Engineer: How does a nanobody grip a helical surface where leucine, valine and isoleucine side chains lie among lysines and aspartates? It has to cover nonpolar groups while accommodating the charges beside them. The target is small ribosomal subunit protein bS20 from unclassified Spirochaetota.

Target sequence: MANIKSQIKRNRQNEKRREKNSQIKSSIRTASKKVIQAAESKENPDQLKDLLVRLIKTVDKAAAGRVIHKKTAARKKSRLAKRVNAALQSRS

Starting nanobody: DVQLVESGGGLVQPGGSLRLSCAASESIASILLLAWYRQGPGEQRELVAVIFLNGNATYADSVKGRFTISRDNAKNMVYLLMSNLRPEDTAVYYCNRLNIGPWGQGTQVTVSS

Analyst: Every structure and outcome here is a prediction, with no measured affinity behind it. Numbering is sequential along each chain and follows no antibody scheme. Each step is compared with the incumbent, the best design so far.

Engineer: The first step combines Leu32→Met and Leu33→Ala in the binder's CDR1 loop with Leu98→Arg in CDR3. On the target, Leu32 contacts Lys82 and Asn85, Leu33 meets Ala81, and Leu98 rests against Ile56 with a backbone hydrogen bond to Lys77.

Analyst: The variant ranks worse and yields no reliable pose. Arginine may sit poorly near the target's Ile56 and Lys77, but the three effects cannot be separated.

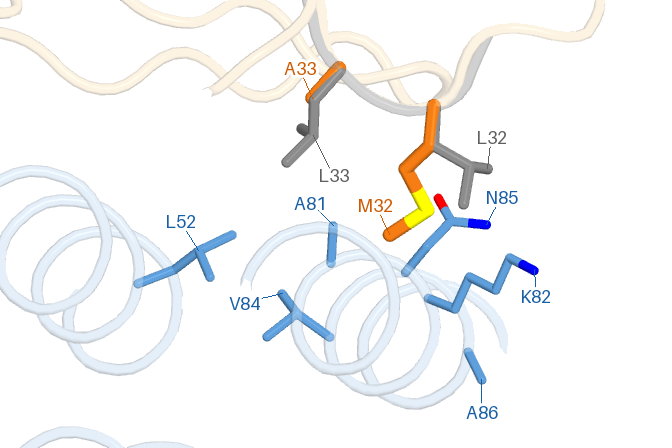
Leu32→Met and Leu33→Ala overlaid on the earlier pose near target Ala81, Lys82 and Asn85, with old side chains gray, new ones orange and target residues blue. The close-ups each come from a single predicted structure, whose polar contacts are dashed; the text follows the consensus of the predictions, so the two can differ.

Engineer: What about Ser30→Gly in CDR1? That serine has no lasting contact with the target.

Analyst: It ranks about the same and is not kept. The variant's placement is uncertain, though the serine probably offers little to lose.

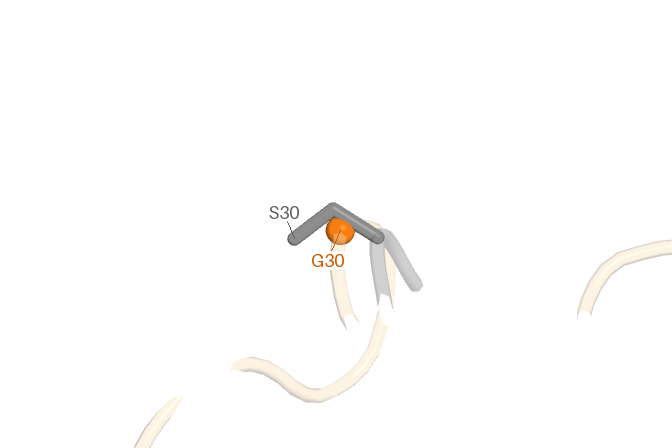
Ser30→Gly, with no target residue near enough to draw.

Engineer: In CDR2, Asn56 grazes the target's Lys49. What does Asn56→Glu do?

Analyst: The prediction is essentially level, so asparagine stays. Glutamate could in principle pair with lysine, but there is no dependable pose to support a salt bridge.

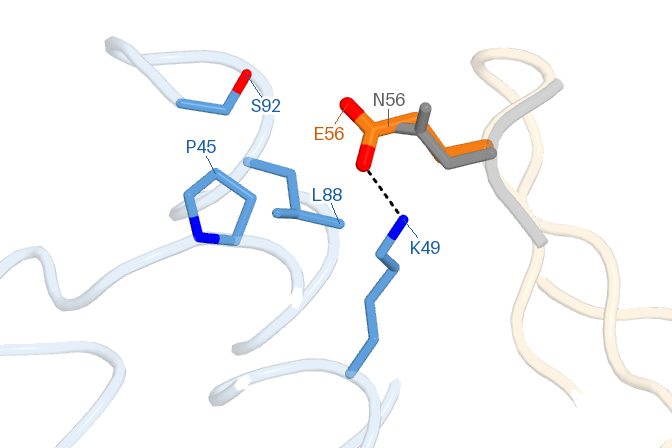
Asn56→Glu near target Lys49 and Leu88.

Engineer: And Asn54→Ser, in the same loop, where asparagine lightly touches the target's Leu88?

Analyst: It ties with the incumbent, which remains. Serine brushes target Asn85 and Gln89 instead, apparently trading one marginal contact for others.

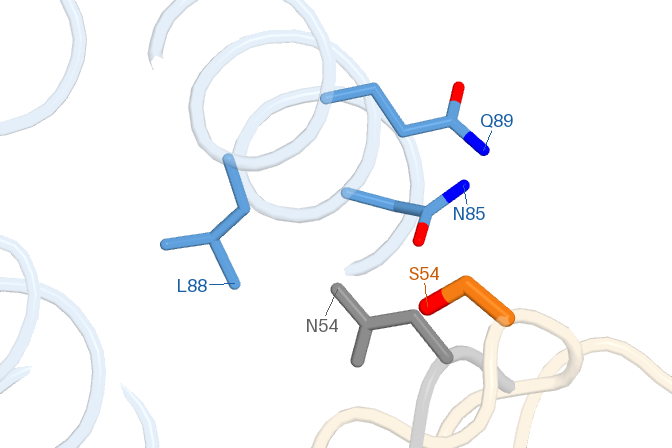
Asn54→Ser beside target Asn85, Leu88 and Gln89.

Engineer: Asn99 in CDR3 hydrogen-bonds to the target's Asp60. How does Asn99→Glu fare?

Analyst: The ranking hardly moves, and the change is set aside. Glutamate lies against target Ser78 without the bond to Asp60, suggesting that this bond is replaceable.

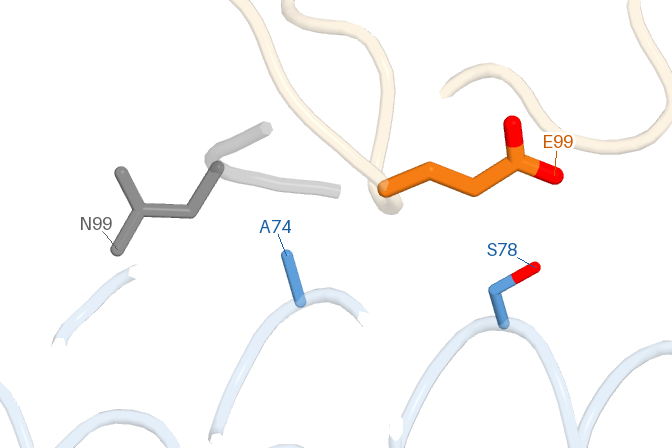
Asn99→Glu near target Ala74 and Ser78, with the old binder overlaid on the new pose.

Engineer: Now Asn54→Ser comes with Leu98→Ile and Asn99→Asp. On the target, Asn54 skims Leu88, Leu98 engages Ile56 and Lys77, and Asn99 bonds to Asp60.

Analyst: This combination is predicted to bind better and becomes the incumbent. Ile98 keeps the Ile56 contact and the backbone bond, and also nestles against Lys77. Asp99 lies against target Ala74 and Ser78, while Ser54 brushes Asn85 and Gln89. Branched isoleucine may fit the lysine's hydrocarbon stem, and aspartate may suit the positive surroundings. Since Ser54 alone is neutral, the CDR3 pair is the likelier source, but neither member can be singled out.

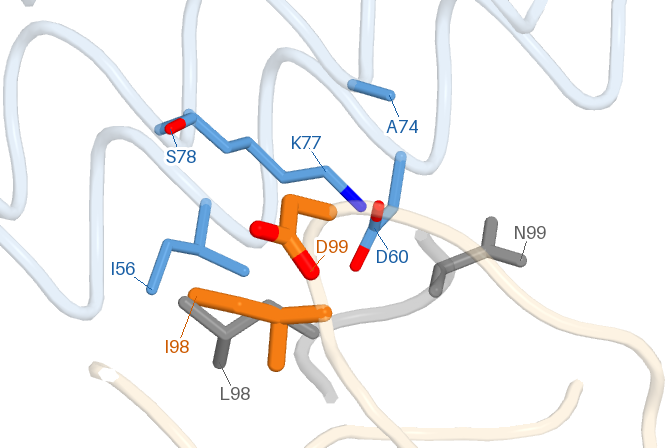
Leu98→Ile and Asn99→Asp among target Ile56, Asp60, Ala74, Lys77 and Ser78.

Engineer: Asp99→Glu lengthens the side chain that meets target Ala74 and Ser78. Does length matter?

Analyst: Not appreciably in the prediction, so aspartate stays. Glutamate only skims target Ala74 and Lys77, which suggests that close packing here contributes little.

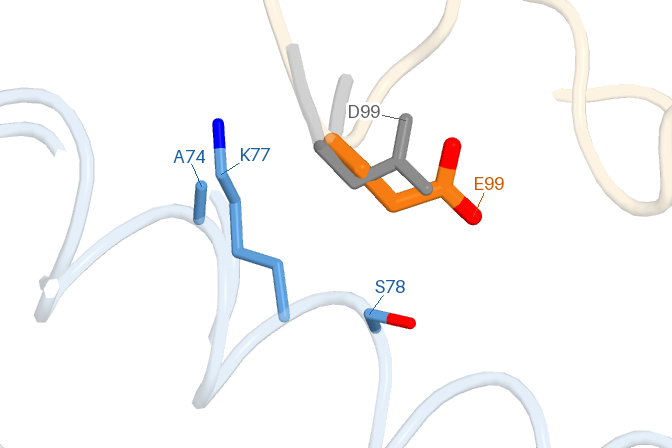
Asp99→Glu near target Ala74, Lys77 and Ser78.

Engineer: Leu33→Phe puts a ring where the binder's leucine meets target Ala81.

Analyst: The two rank about equally, and leucine is retained. Phenylalanine reaches target Lys82 and Asn85 as well as Ala81. The binder's Leu32 already covers those residues, so the added contact may be redundant.

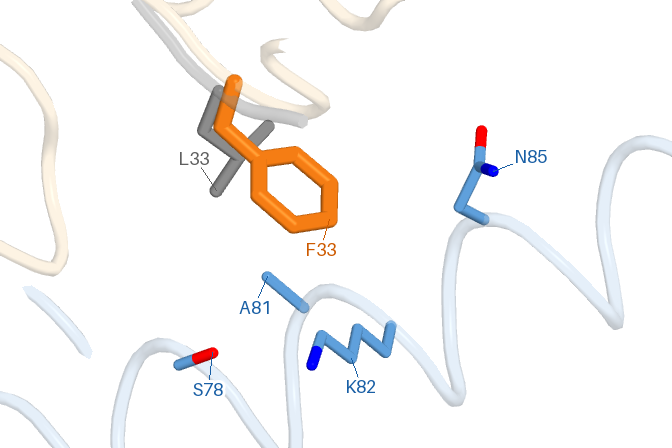
Leu33→Phe beside target Ala81, Lys82 and Asn85.

Engineer: What of Ile98→Asp? Isoleucine sits against target Ile56 and Lys77, with a backbone bond to the latter.

Analyst: It ranks far worse, and the binder can no longer be placed reliably. Despite the nearby lysine, this spot probably calls for hydrocarbon. A carboxylate gives up nonpolar packing and is costly to strip of water.

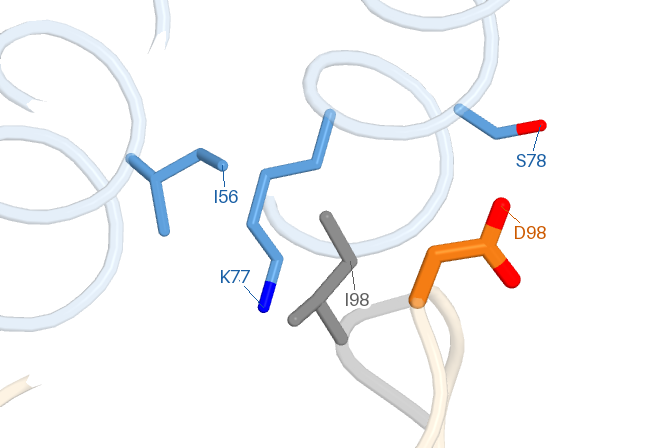
Ile98→Asp overlaid on the earlier pose, near target Ile56, Lys77 and Ser78.

Engineer: Ile100→Gly removes a CDR3 side chain that just reaches target Ala74.

Analyst: Glycine comes out ahead in the prediction and is carried forward. It makes no persistent target contact, so contacts don't explain the gain. Extra backbone freedom might help the loop settle.

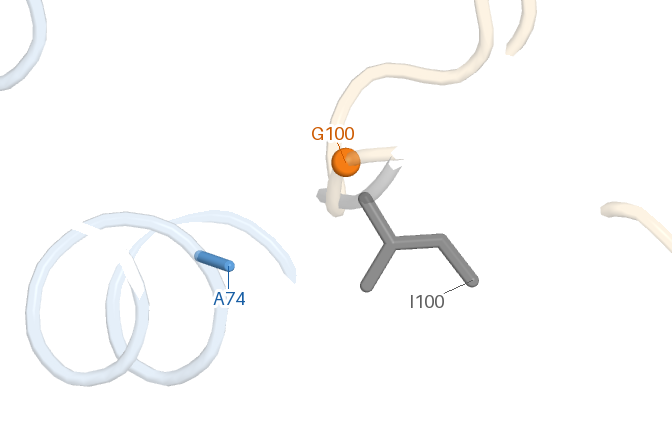
Ile100→Gly near target Ala74.

Engineer: Back in CDR1, Leu32 lies across target Ala81, Lys82 and Asn85. What happens with Leu32→Lys?

Analyst: It underperforms in silico. Lysine holds none of those contacts, perhaps repelled by Lys82. Elsewhere, binder Leu47 loses target Val53 and Lys57, and binder Asp61 approaches the like-charged target Asp50, hinting at a wider shift.

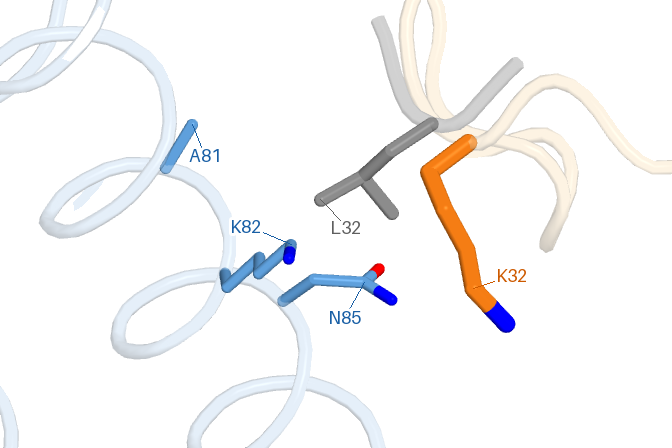
Leu32→Lys beside target Ala81, Lys82 and Asn85.

Engineer: And Leu32→Pro, replacing the same leucine on the same patch?

Analyst: Proline is predicted to bind worse. It has no stable contact with the target, probably because its ring lacks leucine's reach and constrains the loop.

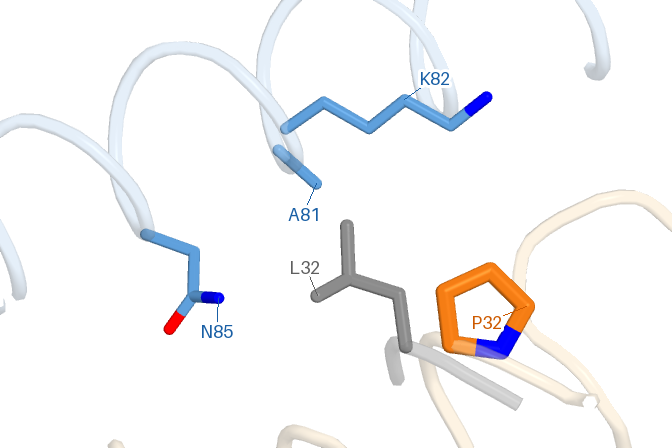
Leu32→Pro beside target Ala81, Lys82 and Asn85.

Engineer: The binder's Ala57, in CDR2, has only glancing contact with target Lys49. How does Ala57→Phe compare?

Analyst: It comes out behind in the prediction. A backbone hydrogen bond to Lys49 appears, but the ring finds no packing partner on the target. The contacts leave the decline unexplained.

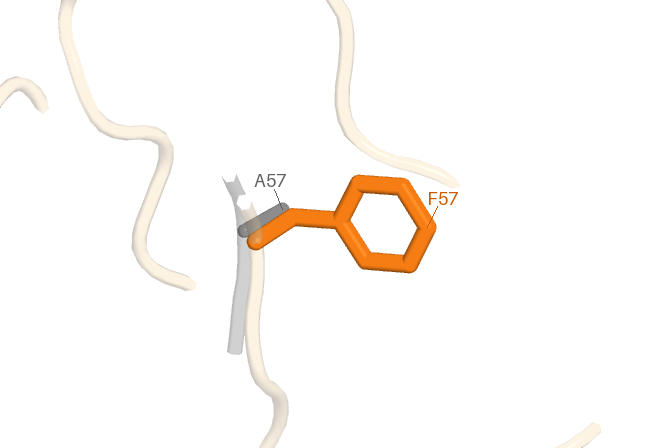
Ala57→Phe, with no target residue within drawing range.

Engineer: This step joins Leu32→Asp, Ile98→Tyr and Asp99→Thr. On the target, Leu32 covers Ala81, Lys82 and Asn85, Ile98 engages Ile56 and Lys77, and Asp99 now grazes Ala74 and Ser78.

Analyst: The variant underperforms by a wide margin in silico, with no trustworthy pose. Swapping two aliphatic side chains for a charge and a bulky ring plausibly disrupts packing, though no single change can take the blame.

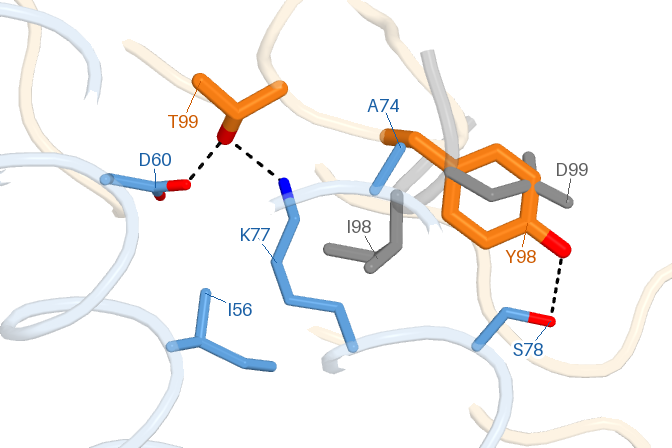
Ile98→Tyr and Asp99→Thr near target Ile56, Ala74, Lys77 and Ser78.

Engineer: Phe52 in CDR2 contacts the target's Leu52, Val84, Asn85 and Leu88. What does Phe52→Ser give?

Analyst: Much worse predicted binding. Serine merely brushes Asn85 and Leu88. Binder Leu53 gains a backbone bond to Asn85 and binder Asp99 settles against target Ser78, but these apparently cannot replace a ring covering a hydrophobic patch.

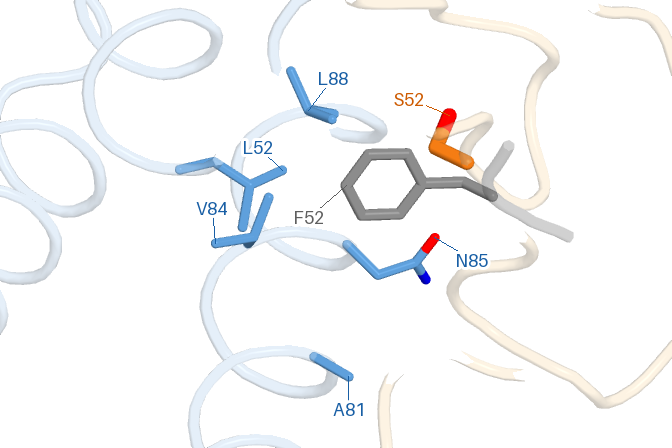
Phe52→Ser among target Leu52, Val84, Asn85 and Leu88.

Engineer: Thr58→Ala trims a CDR2 residue that rests against target Lys49 and Val53.

Analyst: It ranks far better and becomes the incumbent. Alanine keeps only the Lys49 contact. The binder's framework Glu46 gains a salt bridge with target Lys57, and its Asn56 gains a hydrogen bond to Lys49, while its Leu33 leaves target Ala81. The smaller side chain may let the nanobody reseat so that those polar pairs can form.

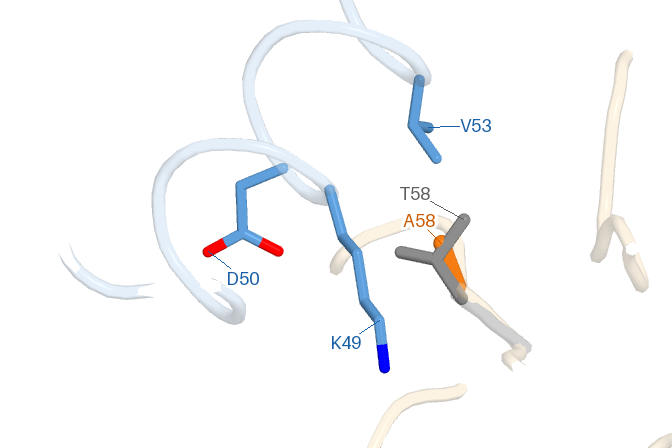
Thr58→Ala near target Lys49, Asp50 and Val53.

Engineer: What about Leu32→Tyr, where leucine still covers target Ala81, Lys82 and Asn85?

Analyst: Tyrosine ranks worse. It keeps those contacts, and both it and binder Ser54 hydrogen-bond to Asn85. However, binder Phe52 loses target Val84 and Leu88, binder Asn56 loses its bond to Lys49, and binder Asp61 nears target Asp50. The larger ring seems to gain locally at the expense of the overall fit.

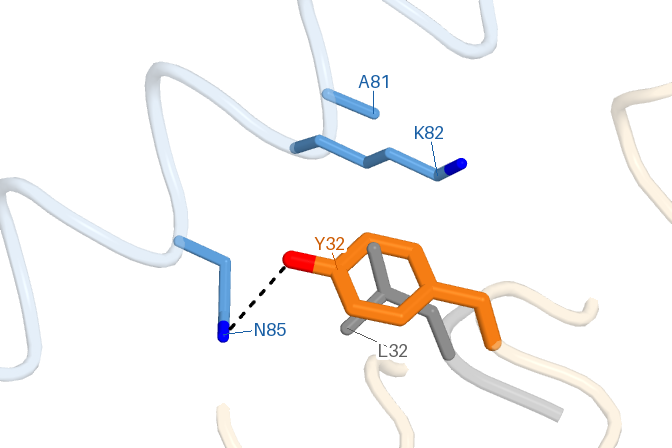
Leu32→Tyr beside target Ala81, Lys82 and Asn85.

Engineer: Next come Phe52→Val, Tyr59→Val and Ile98→Val together. On the target, Phe52 covers Leu52, Val84, Asn85 and Leu88, CDR2's Tyr59 skims Val53, and Ile98 holds Lys77 through packing and a backbone bond.

Analyst: The trio falls far behind in the prediction. Val52 retains only Asn85, Val59 still skims Val53, and Val98 keeps Lys77 while reaching target Ile56. Binder Leu33 regains target Ala81, and Ser54 bonds to Asn85. Losing the Phe52 ring is the likeliest cause, given the serine result, although this step doesn't isolate it.

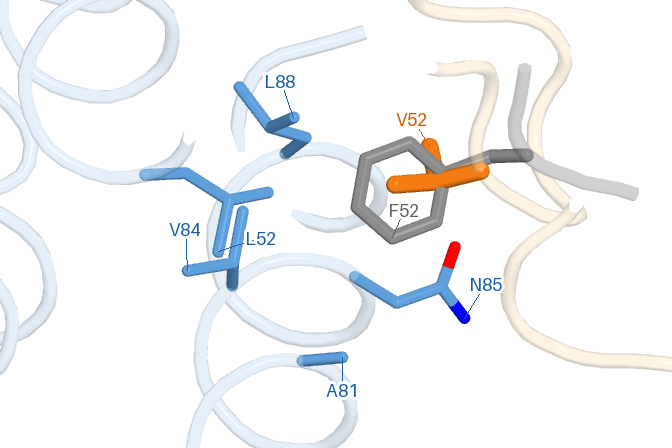
Phe52→Val among target Leu52, Val84, Asn85 and Leu88.

Engineer: The binder's Asn56 now lies against target Lys49 and Leu88 and hydrogen-bonds to that lysine. How does Asn56→Tyr do?

Analyst: It is predicted to bind worse. Tyrosine touches target Lys49, Leu88 and Gln89 and bonds to the backbone of Leu88, but the bond to Lys49 is gone. The compact amide may simply be the better partner for that lysine.

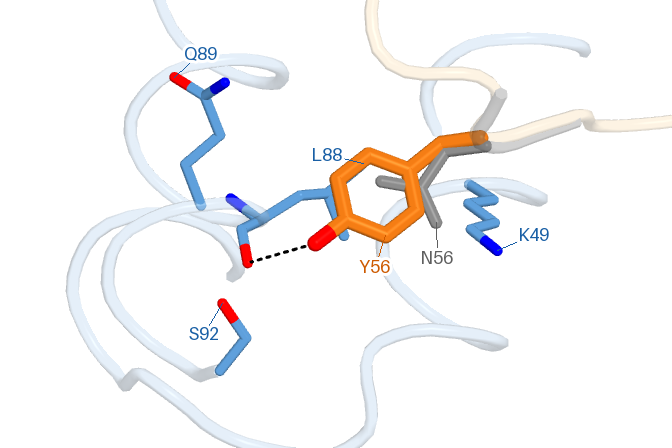
Asn56→Tyr near target Lys49, Leu88 and Gln89.

Engineer: Which design is best overall?

Analyst: The one carrying Asn54→Ser, Thr58→Ala, Leu98→Ile, Asn99→Asp and Ile100→Gly. It ranks far better than the start, and its interface is predicted with confidence.

Final nanobody: DVQLVESGGGLVQPGGSLRLSCAASESIASILLLAWYRQGPGEQRELVAVIFLSGNAAYADSVKGRFTISRDNAKNMVYLLMSNLRPEDTAVYYCNRIDGGPWGQGTQVTVSS

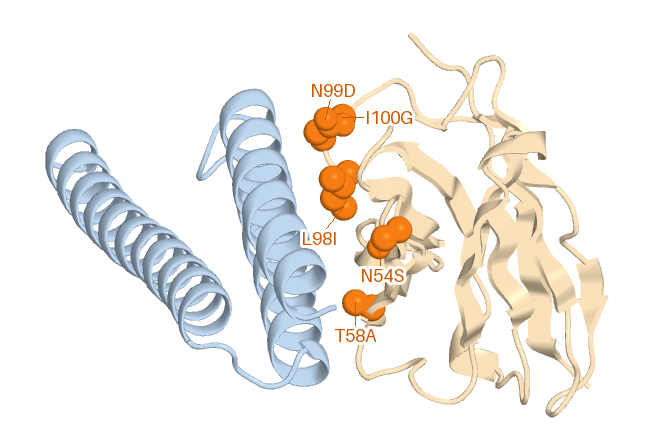
The whole final complex, with the target pale blue, the binder pale orange and side chains that differ from the start as orange spheres.

Engineer: So what does this target want from a binder?

Analyst: The predictions favor well-fitted nonpolar side chains. The aromatic Phe52 covers target Leu52, Val84 and Leu88, Leu32 lies across target Ala81, Lys82 and Asn85, and Ile98 meets target Lys77. Framework Leu47, unchanged throughout, rests on target Val53, Ile56 and Lys57.

Polar pairs complete the modelled interface. Binder Glu46 and Lys64 form salt bridges with target Lys57 and Asp50, while binder Tyr37 and Asn56 hydrogen-bond to target Asp60 and Lys49, respectively. Small residues are favored at binder positions 58 and 100, whereas 30, 33, 54 and 99 tolerate the single changes tried.

The predictions argue against shrinking Phe52, putting a charge at 98, replacing Leu32 with lysine, proline or tyrosine, or adding rings at binder positions 56 and 57. An extra hydrogen bond appears to be a poor trade when it comes with looser packing around Phe52.